Fitting a nanobody to the copper chaperone PCu(A)C

A binder at this site has to cover exposed methionine, proline and aromatic side chains while accommodating the charged and polar groups scattered among them. Burying the greasy parts is generally favorable, but a polar group stripped of water needs a new partner. The target was the copper chaperone PCu(A)C from Streptomycetaceae, and the binder was a 123-residue nanobody. All structures and outcomes here were computed predictions, and none was tested experimentally.

Target sequence: MTRRTTVLSSAVALAAALALTGCSSGGGEPELKVSGAYMPQPVMDIAGGFLTIKNTGGSADRLTSVTSTVSDDVTMHETKGQTMRRVESFDIPAGGELELARGGNHLMFMELKKKPKQGEKVSIELHFEKTGPIEVDVPVEVPNYNPQQR

Starting nanobody: ELQLVESGGGLVQAGGSLTVSCAASGFISRINLMGWSRQAPGKERELVAAIDNDFSTAYADTVKGRFTISRDNAKNTLYLQMNSLKPEDTAMYYCAAATSAGWPVSVDSLDYWGQGTQVTVSG

In silico complex, binder last:
Amino acid sequence: MTRRTTVLSSAVALAAALALTGCSSGGGEPELKVSGAYMPQPVMDIAGGFLTIKNTGGSADRLTSVTSTVSDDVTMHETKGQTMRRVESFDIPAGGELELARGGNHLMFMELKKKPKQGEKVSIELHFEKTGPIEVDVPVEVPNYNPQQR
Amino acid sequence: ELQLVESGGGLVQAGGSLTVSCAASGFISRINLMGWSRQAPGKERELVAAIDNDFSTAYADTVKGRFTISRDNAKNTLYLQMNSLKPEDTAMYYCAAATSAGWPVSVDSLDYWGQGTQVTVSG
Repeated sequence: MTRRTTVLSSAVALAAALALTGCSSGGGEPELKVSGAYMPQPVMDIAGGFLTIKNTGGSADRLTSVTSTVSDDVTMHETKGQTMRRVESFDIPAGGELELARGGNHLMFMELKKKPKQGEKVSIELHFEKTGPIEVDVPVEVPNYNPQQR
Repeated sequence: ELQLVESGGGLVQAGGSLTVSCAASGFISRINLMGWSRQAPGKERELVAAIDNDFSTAYADTVKGRFTISRDNAKNTLYLQMNSLKPEDTAMYYCAAATSAGWPVSVDSLDYWGQGTQVTVSG
């Protein structure tokens, strides 16, 4: 059930676990869907990473780490106003979402081993407090790519 | 309006060291991304180093290991320490800043620019 390309198959492998988690009331499991992933092509040895995680489940989860083949040091940063700071986790509220976007909360891929180029994909693995790991293929876009900006 | 003024450029022999500085007219603690770019005659401006307000740094491959960027928020000053200078490091060096958060940074994403300070490396 790790096929990312179809919305319809999102829960099945842990969907065997799916049958375990049918109740939504009072402590159902998180139900996470990752979308909108991208990485603007880095011009130096740090890259940014962006995505959205929606939680349609009955309980909150938490993004606790990210691993990648392009960096041994992937960090999470929150943005408040004009100031960034490193955080150790991001909350993903029940019935809510975590949005990582340019100008907002985001991932940083420190000390890149290789600089990925536009058109390539970077495989990352998202680790959570409750949900098992989710692998995401992140497309590399042009350096100034920002889908939320007009 | 944020204003950036570079200083410390000059003539240096190959293999030498030089520090350039950038004084800001406002509090750089409110500025997420700052960096140094350079432009040699007849070439495009290139970003060589950048630093965020959490002190994470990035460098272009051509300068990594030789250049060190730092910021002193109390003095509102950005620095570039340049060691092991080569004739190809000869350029006008520009201080720059962006108000938007988020890596990566590029020349096109920088909102504020200084007038530059000339560094000339004779060989």

Numbering runs sequentially along each chain, without an antibody scheme. In the starting model, the binder's CDR3 placed Ala101 against target Thr79, Met84 and Gly103, Trp103 against target Ile46 and Met108, and Pro104 against target Pro40 and Pro42. CDR2 and the adjoining framework met the target loop from Met44 to Ile46, and CDR2 also reached target Met84 and Arg86. Each trial was built on the best design so far, called the parent sequence.

Trial 1 introduced S56T/P104V, and predicted affinity was essentially unaltered. In CDR2, Thr56 rested on target Met108 and Met110, which serine had only grazed. In CDR3, Val104 lay against target Phe50 and Arg102, giving up the proline's contacts with Pro40 and Pro42 and its backbone hydrogen bond to Arg102. Binder Trp103 also picked up target Met84. Gains and losses may have cancelled, and neither substitution was kept.

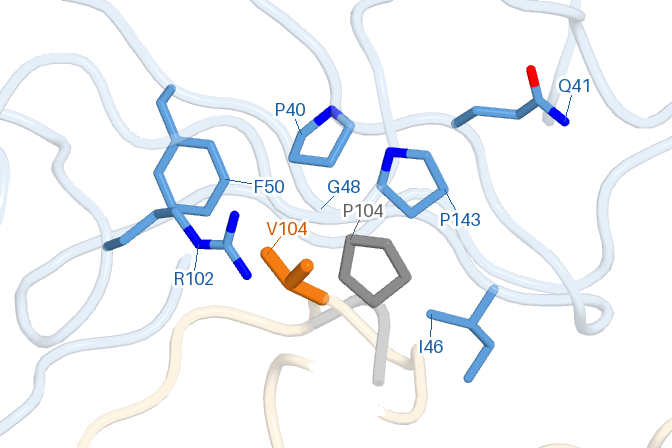
P104V near target Pro40, Phe50 and Arg102, with the old side chain gray, the new one orange and target residues blue. Only one of the repeated predictions is pictured each time, with dashes for its possible hydrogen bonds; some don't hold up in repeat predictions, and the text doesn't count them.

Trial 2 tested Y59W, which the calculations placed about level with the parent sequence. This CDR2 residue hydrogen-bonded to target Asp45 through its backbone both before and after. A main-chain bond needs no particular ring, which probably explains the indifference. Tyr59 stayed.

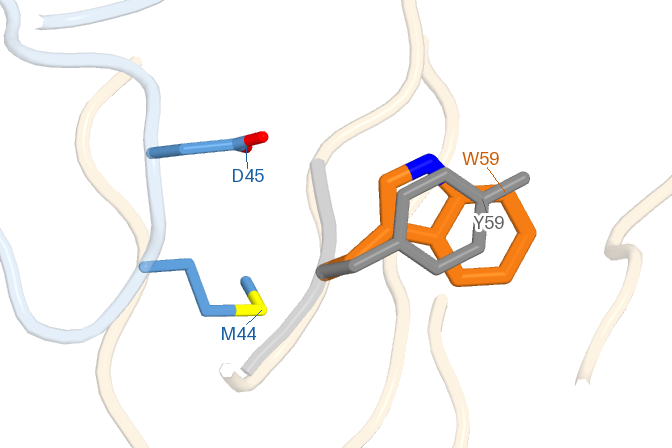
Y59W beside target Met44 and Asp45.

For S100R, in trial 3, binding was expected to be on par with the parent sequence. Neither serine nor arginine found a lasting partner from this CDR3 position, so the added charge apparently went unused. The backbone hydrogen bond between binder Ala101 and target Gly103 disappeared without evident cost. Ser100 was retained.

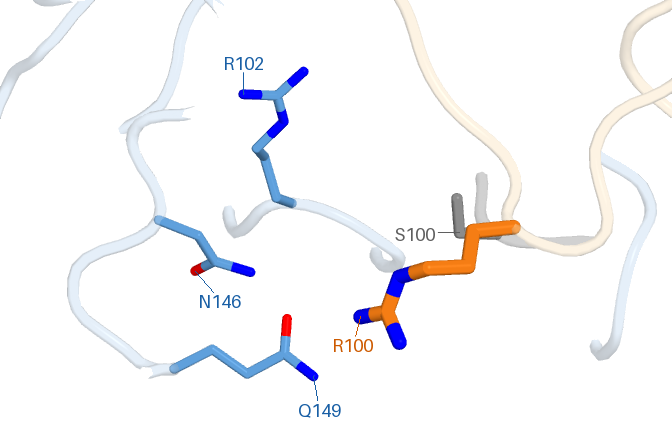
S100R with target Arg102, Asn146 and Gln149.

In trial 4, the binder bearing A101V/S106T was predicted to outperform the parent sequence. Both substitutions put β-branched side chains into CDR3. Val101 kept the alanine's contact with target Thr79 but exchanged Met84 and Gly103 for Gln82, while Thr106 settled against target Val43, which serine had scarcely reached. Binder Tyr59 also gained a backbone-to-backbone hydrogen bond with target Asp45. The extra methyl groups may have made the loop fit more closely, although this trial could not apportion the credit. Both were carried forward.

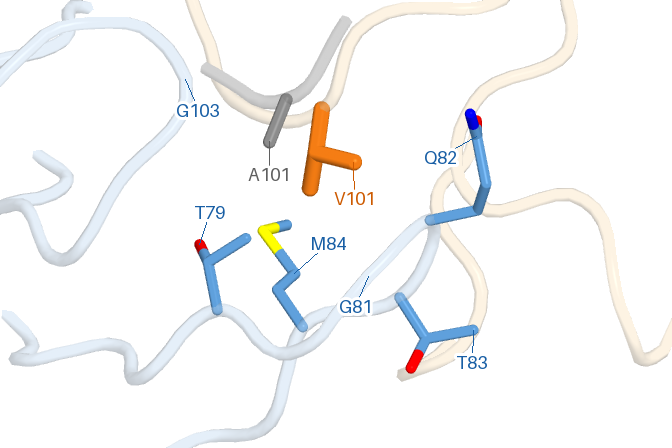
A101V among target Thr79, Gln82, Met84 and Gly103.

Trial 5 made the substitution G102D, and its predicted standing was above the parent sequence. The CDR3 glycine had made no stable contact. Aspartate fitted against target Phe50, Arg102 and His106, formed a salt bridge with that arginine and hydrogen-bonded to the backbone of target Gly103. A carboxylate is expensive to desolvate, but here a positive charge and a backbone donor were both available, and they plausibly repaid the cost. Asp102 joined the parent sequence.

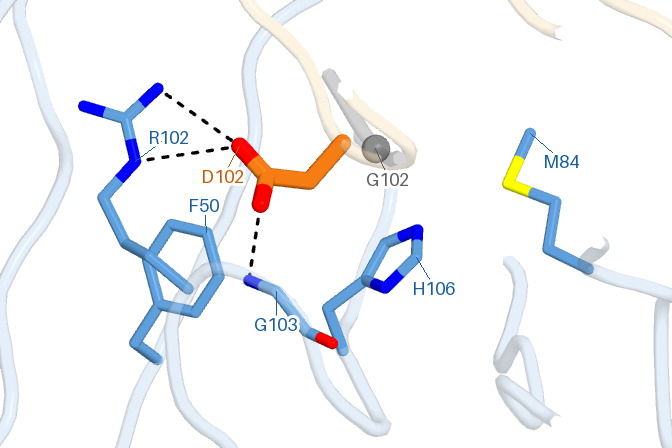
G102D with target Phe50, Arg102, Gly103 and His106.

The bottom line on P104V, made alone in trial 6, was improved predicted binding. Proline had touched target Pro40 and Pro42, whereas valine kept Pro40 and reached Phe50 and Arg102. The backbone of binder Val101 also gained a hydrogen bond to target Thr79. The same substitution had brought no net benefit in trial 1, where it came with S56T and displaced a proline that still hydrogen-bonded to target Arg102. That bond was now already absent, and valine shared two target partners with the new binder Asp102, so the altered surroundings may have made the difference. Val104 was kept.

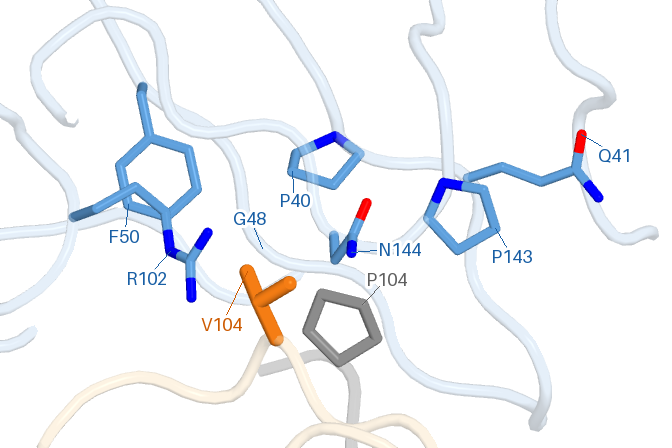
P104V with target Pro40, Phe50, Arg102 and Pro143.

Trial 7 combined D52N/S56G in CDR2, and predicted affinity was severely compromised. Asn52 lay on target Met84 as aspartate had, and Gly56 lost only the serine's glancing contacts with target Met108 and Met110. These small changes did not explain so large a drop. The lost charge or a more flexible loop could have mattered, but neither substitution was tested alone. Both were discarded.

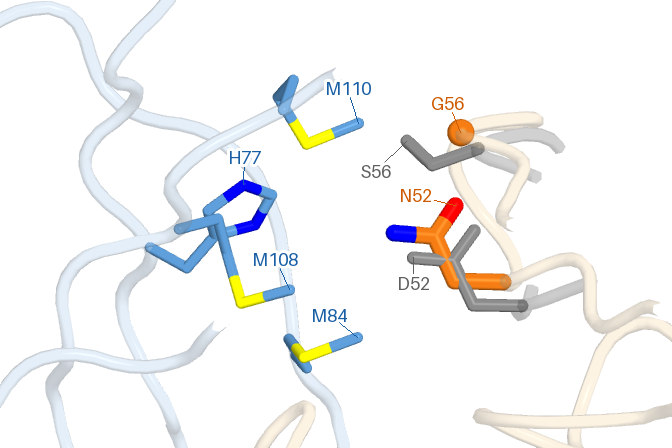
D52N/S56G near target His77, Met84, Met108 and Met110.

In trial 8, modelling placed D102S far below the parent sequence. Serine still touched target Phe50 and His106 and still hydrogen-bonded to the Gly103 backbone, but it lost the salt bridge to Arg102 and the packing against Arg102 and Gly103. The bond from binder Val101 to target Thr79 went too. A neutral hydroxyl seemed a poor replacement for the carboxylate, and Asp102 stayed.

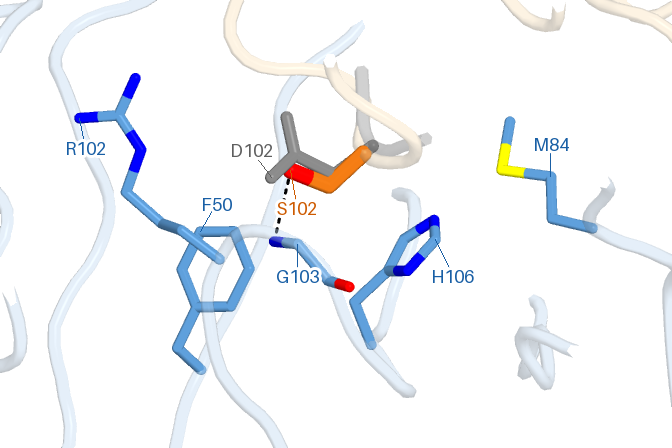
D102S with target Phe50, Arg102, Gly103 and His106.

For W103Y, in trial 9, binding was expected to be much weaker than that of the parent sequence. Tyrosine retained the CDR3 tryptophan's contacts with target Ile46, Met84 and Met108, and even added His106. Its neighbors suffered, however: binder Val101 lost its bond to target Thr79, and binder Asp102 lost its contact with target Phe50 and its bond to Gly103. The broader indole may have both covered the methionines and held the loop in register. Tyrosine was rejected.

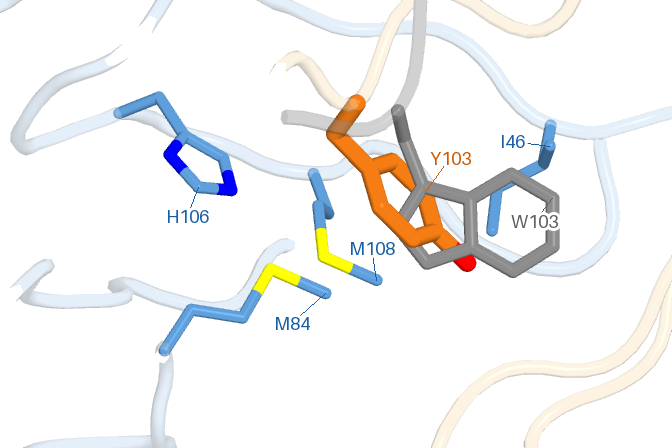
W103Y among target Ile46, Met84, His106 and Met108.

In trial 10, the binder bearing A58K was predicted to underperform the parent sequence by a wide margin. Ala58 in CDR2 had nestled against target Met44 and Ile46. The lysine variant could not be placed reliably on the target, so its contacts were unknown. A long, charged side chain probably could not occupy a nonpolar space that suited a methyl group. Alanine remained.

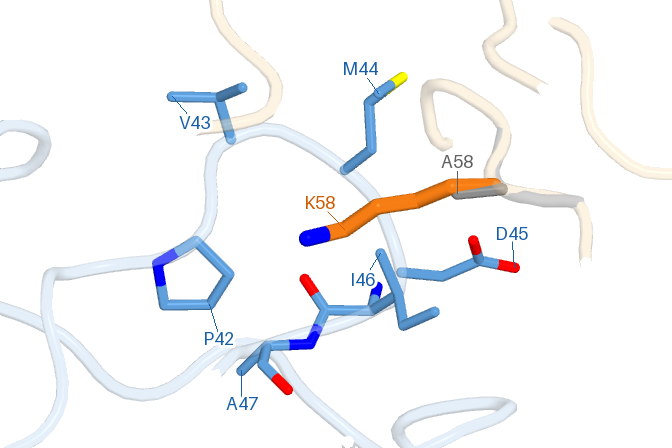
A58K laid onto the earlier design's pose, beside target Met44, Asp45 and Ile46.

Trial 11 introduced V101S, whose computed standing roughly matched the parent sequence. Serine preserved the backbone hydrogen bond to target Thr79 and the packing against Thr79 and Gly103. It lost the valine's contact with target Gln82 but added a hydrogen bond to the Gly103 backbone, perhaps an even trade. Val101 was left in place.

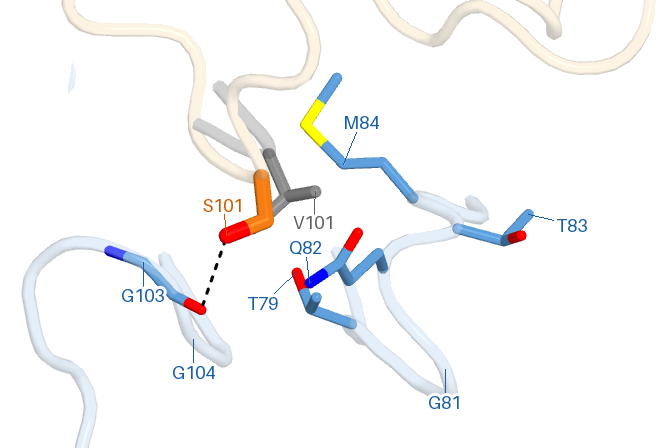
V101S near target Thr79, Gln82 and Gly103.

The verdict on W103R, in trial 12, was much poorer predicted binding. Arginine touched target Met84, His106 and Met108 but lost Ile46. The disturbance spread beyond CDR3, as binder Leu47 left target Met44, binder Asp52 left target Met84, and binder Tyr59 lost its backbone-to-backbone bond with target Asp45. A flexible cation presumably suited this greasy patch badly and, like tyrosine, could not reproduce the indole's shape. Trp103 was retained.

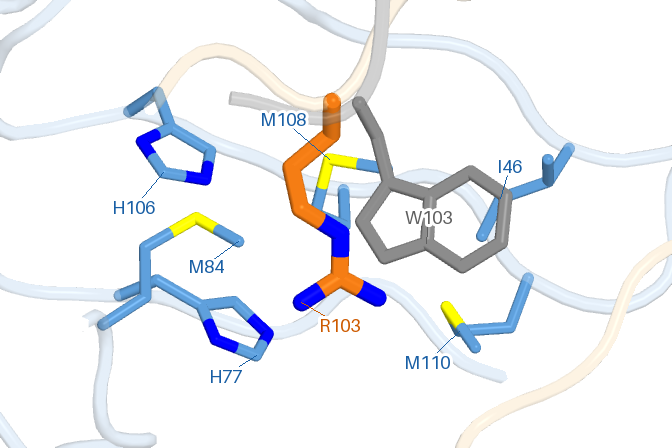
W103R with target Ile46, Met84, His106 and Met108.

Trial 13 made D54P in CDR2, and predicted affinity was compromised. In the parent sequence, Asp54 only brushed target Met84, Arg85 and Arg86, and proline brushed Met84 alone. Direct contacts therefore explained little. Proline may have strained the turn, or its introduction may have removed a loose attraction to the two arginines. It was not adopted.

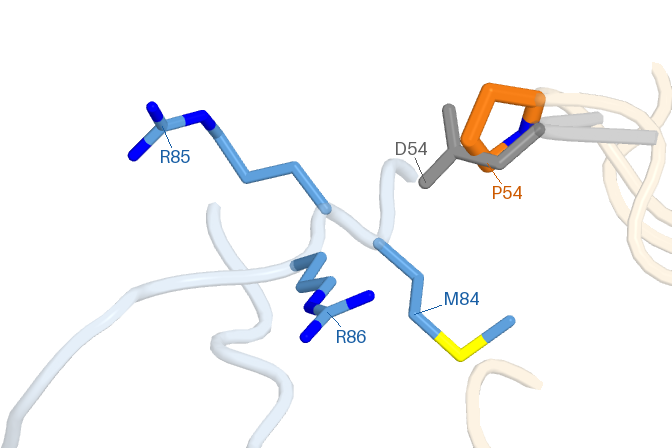
D54P beside target Met84, Arg85 and Arg86.

In trial 14, the calculations put V101A/V105L about level with the parent sequence. Ala101 lost target Gln82 but kept the valine's other contacts, including the backbone bond to Thr79. Further along CDR3, Val105 had rested on target Met44, while leucine merely skimmed Val43. The tolerance of alanine hinted that S106T mattered in trial 4, although the different background and accompanying substitution left that unproven. The parent sequence stood.

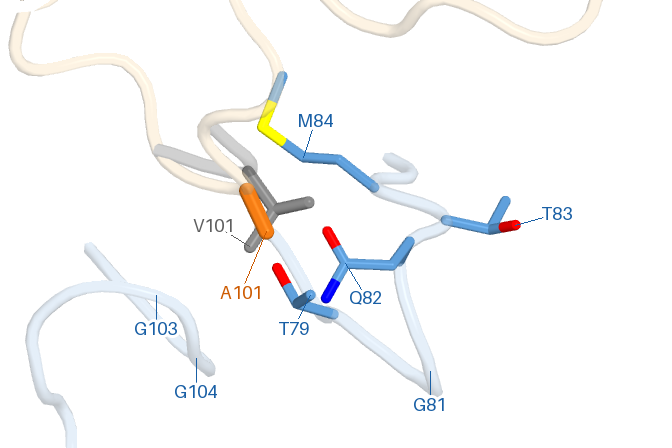
V101A near target Thr79, Gln82 and Gly103.

For N53L/V101E, in trial 15, binding was expected to be weaker than that of the parent sequence. Asn53 in CDR2 had no persistent partner by this stage, and leucine only grazed target Thr83. Glu101 reproduced the valine's contacts with target Thr79, Gln82 and Gly103, while binder Asp52 lost its hold on target Met84. An unpaired carboxylate at the interface or a disturbed CDR2 could have been responsible, and the two could not be separated. Neither substitution was kept.

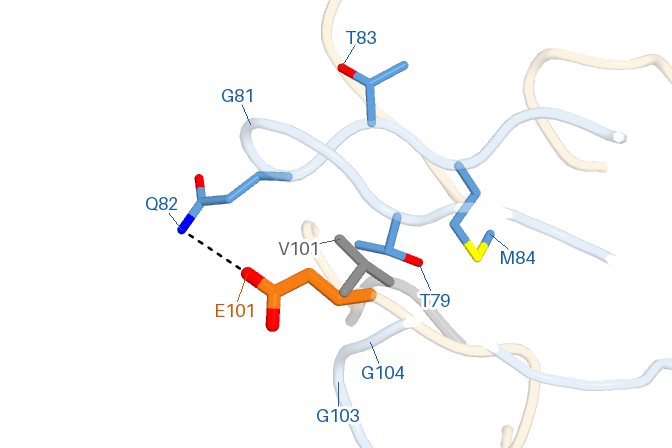
V101E among target Thr79, Gln82, Thr83 and Gly103.

In trial 16, the binder bearing Y59F was predicted to perform like the parent sequence. Removing the hydroxyl left the backbone hydrogen bonds to target Asp45 intact. As with tryptophan earlier, the main chain appeared to do the work whichever aromatic ring was attached. Tyr59 again stayed.

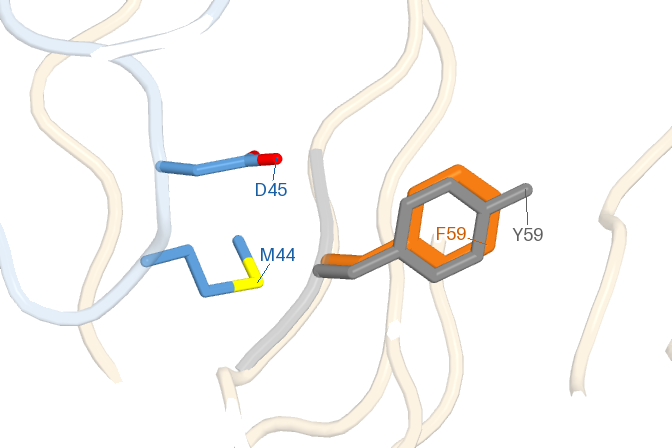
Y59F beside target Met44 and Asp45.

Trial 17 introduced T106K, and its predicted standing was far below the parent sequence. Thr106 by now sat against target Pro143, whereas lysine made only marginal contact with Val43, Pro143 and Asn144. A salt bridge between binder Lys64 and target Glu111 was lost, as was the bond from binder Val101 to target Thr79. The long, charged chain probably could not tuck in as threonine did and shifted the binder's seating. Threonine was retained.

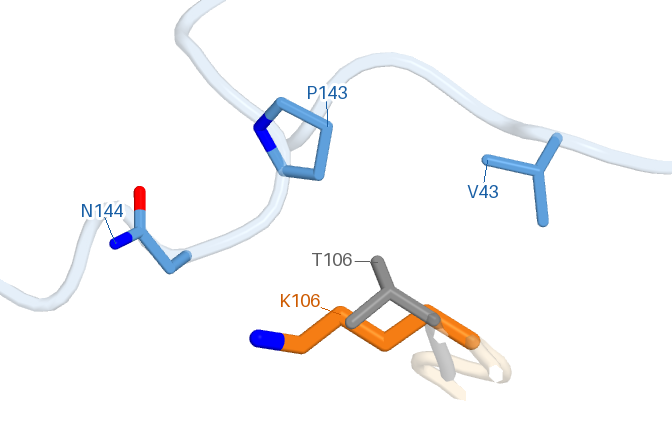
T106K with target Val43, Pro143 and Asn144.

The upshot of D102E, in trial 18, was much poorer predicted binding. Glutamate kept the salt bridge to target Arg102, the hydrogen bond to Gly103 and the contacts with Phe50 and His106, though it no longer packed against Gly103. Elsewhere, binder Lys64 lost its salt bridge to target Glu111, and binder Val101 its bond to target Thr79. Making room for an extra methylene may have displaced the loop, suggesting that length mattered here as well as charge. Asp102 stayed.

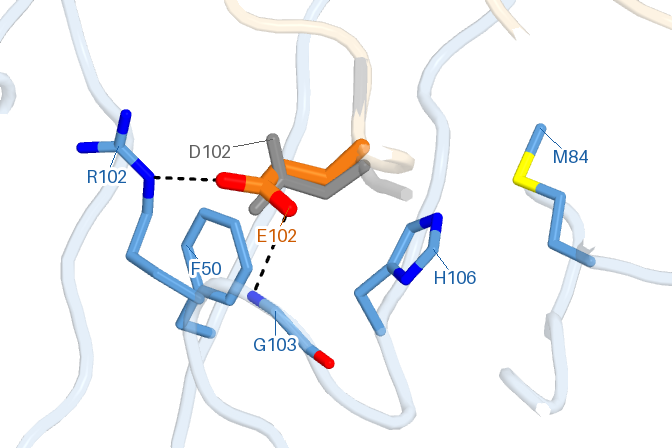
D102E with target Phe50, Arg102, Gly103 and His106.

The best design overall was the one produced in trial 6, carrying A101V/G102D/P104V/S106T, all in CDR3. It was predicted to bind far better than the starting nanobody, with moderate confidence in the modelled interface.

Final nanobody: ELQLVESGGGLVQAGGSLTVSCAASGFISRINLMGWSRQAPGKERELVAAIDNDFSTAYADTVKGRFTISRDNAKNTLYLQMNSLKPEDTAMYYCAAATSVDWVVTVDSLDYWGQGTQVTVSG

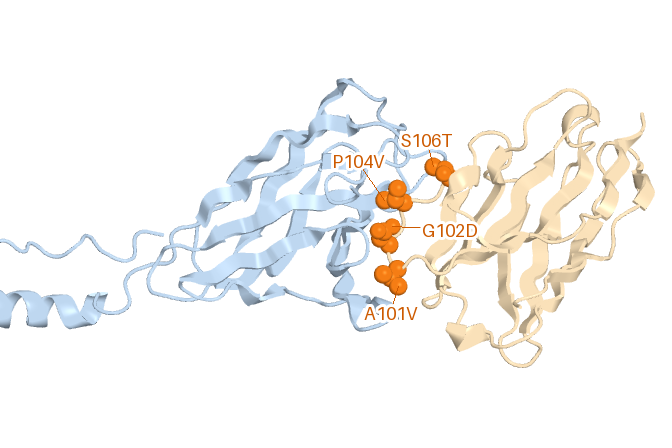
The whole final complex, with the target pale blue, the binder pale orange and the side chains that differ from the start as orange spheres.

For this target, the predictions favor a closely fitted CDR3. Binder position 102 does best with aspartate, whose short carboxylate meets both target Arg102 and the Gly103 backbone. Position 103 favors tryptophan across target Ile46, Met84 and Met108. Alongside these, valine suits position 104, against target Pro40, Phe50 and Arg102, and a compact threonine suits position 106, near target Pro143. Position 101 appears more forgiving, accepting small neutral residues that preserve its backbone bond to target Thr79.

Outside CDR3, the models favor keeping the small binder Ala58 against target Met44 and Ile46, while position 59 accepts any of the three aromatics tried. Framework Leu47, Asp61 and Lys64 supply further packing and salt bridges, although they were never varied. The predictions argue against lysine at binder positions 58 or 106, serine or glutamate at 102, tyrosine or arginine at 103, proline at 54, and the pairs D52N/S56G and N53L/V101E. Even a conservative substitution at 102 or 103 is disfavored, apparently because it can keep most of its own contacts while loosening those elsewhere in the interface.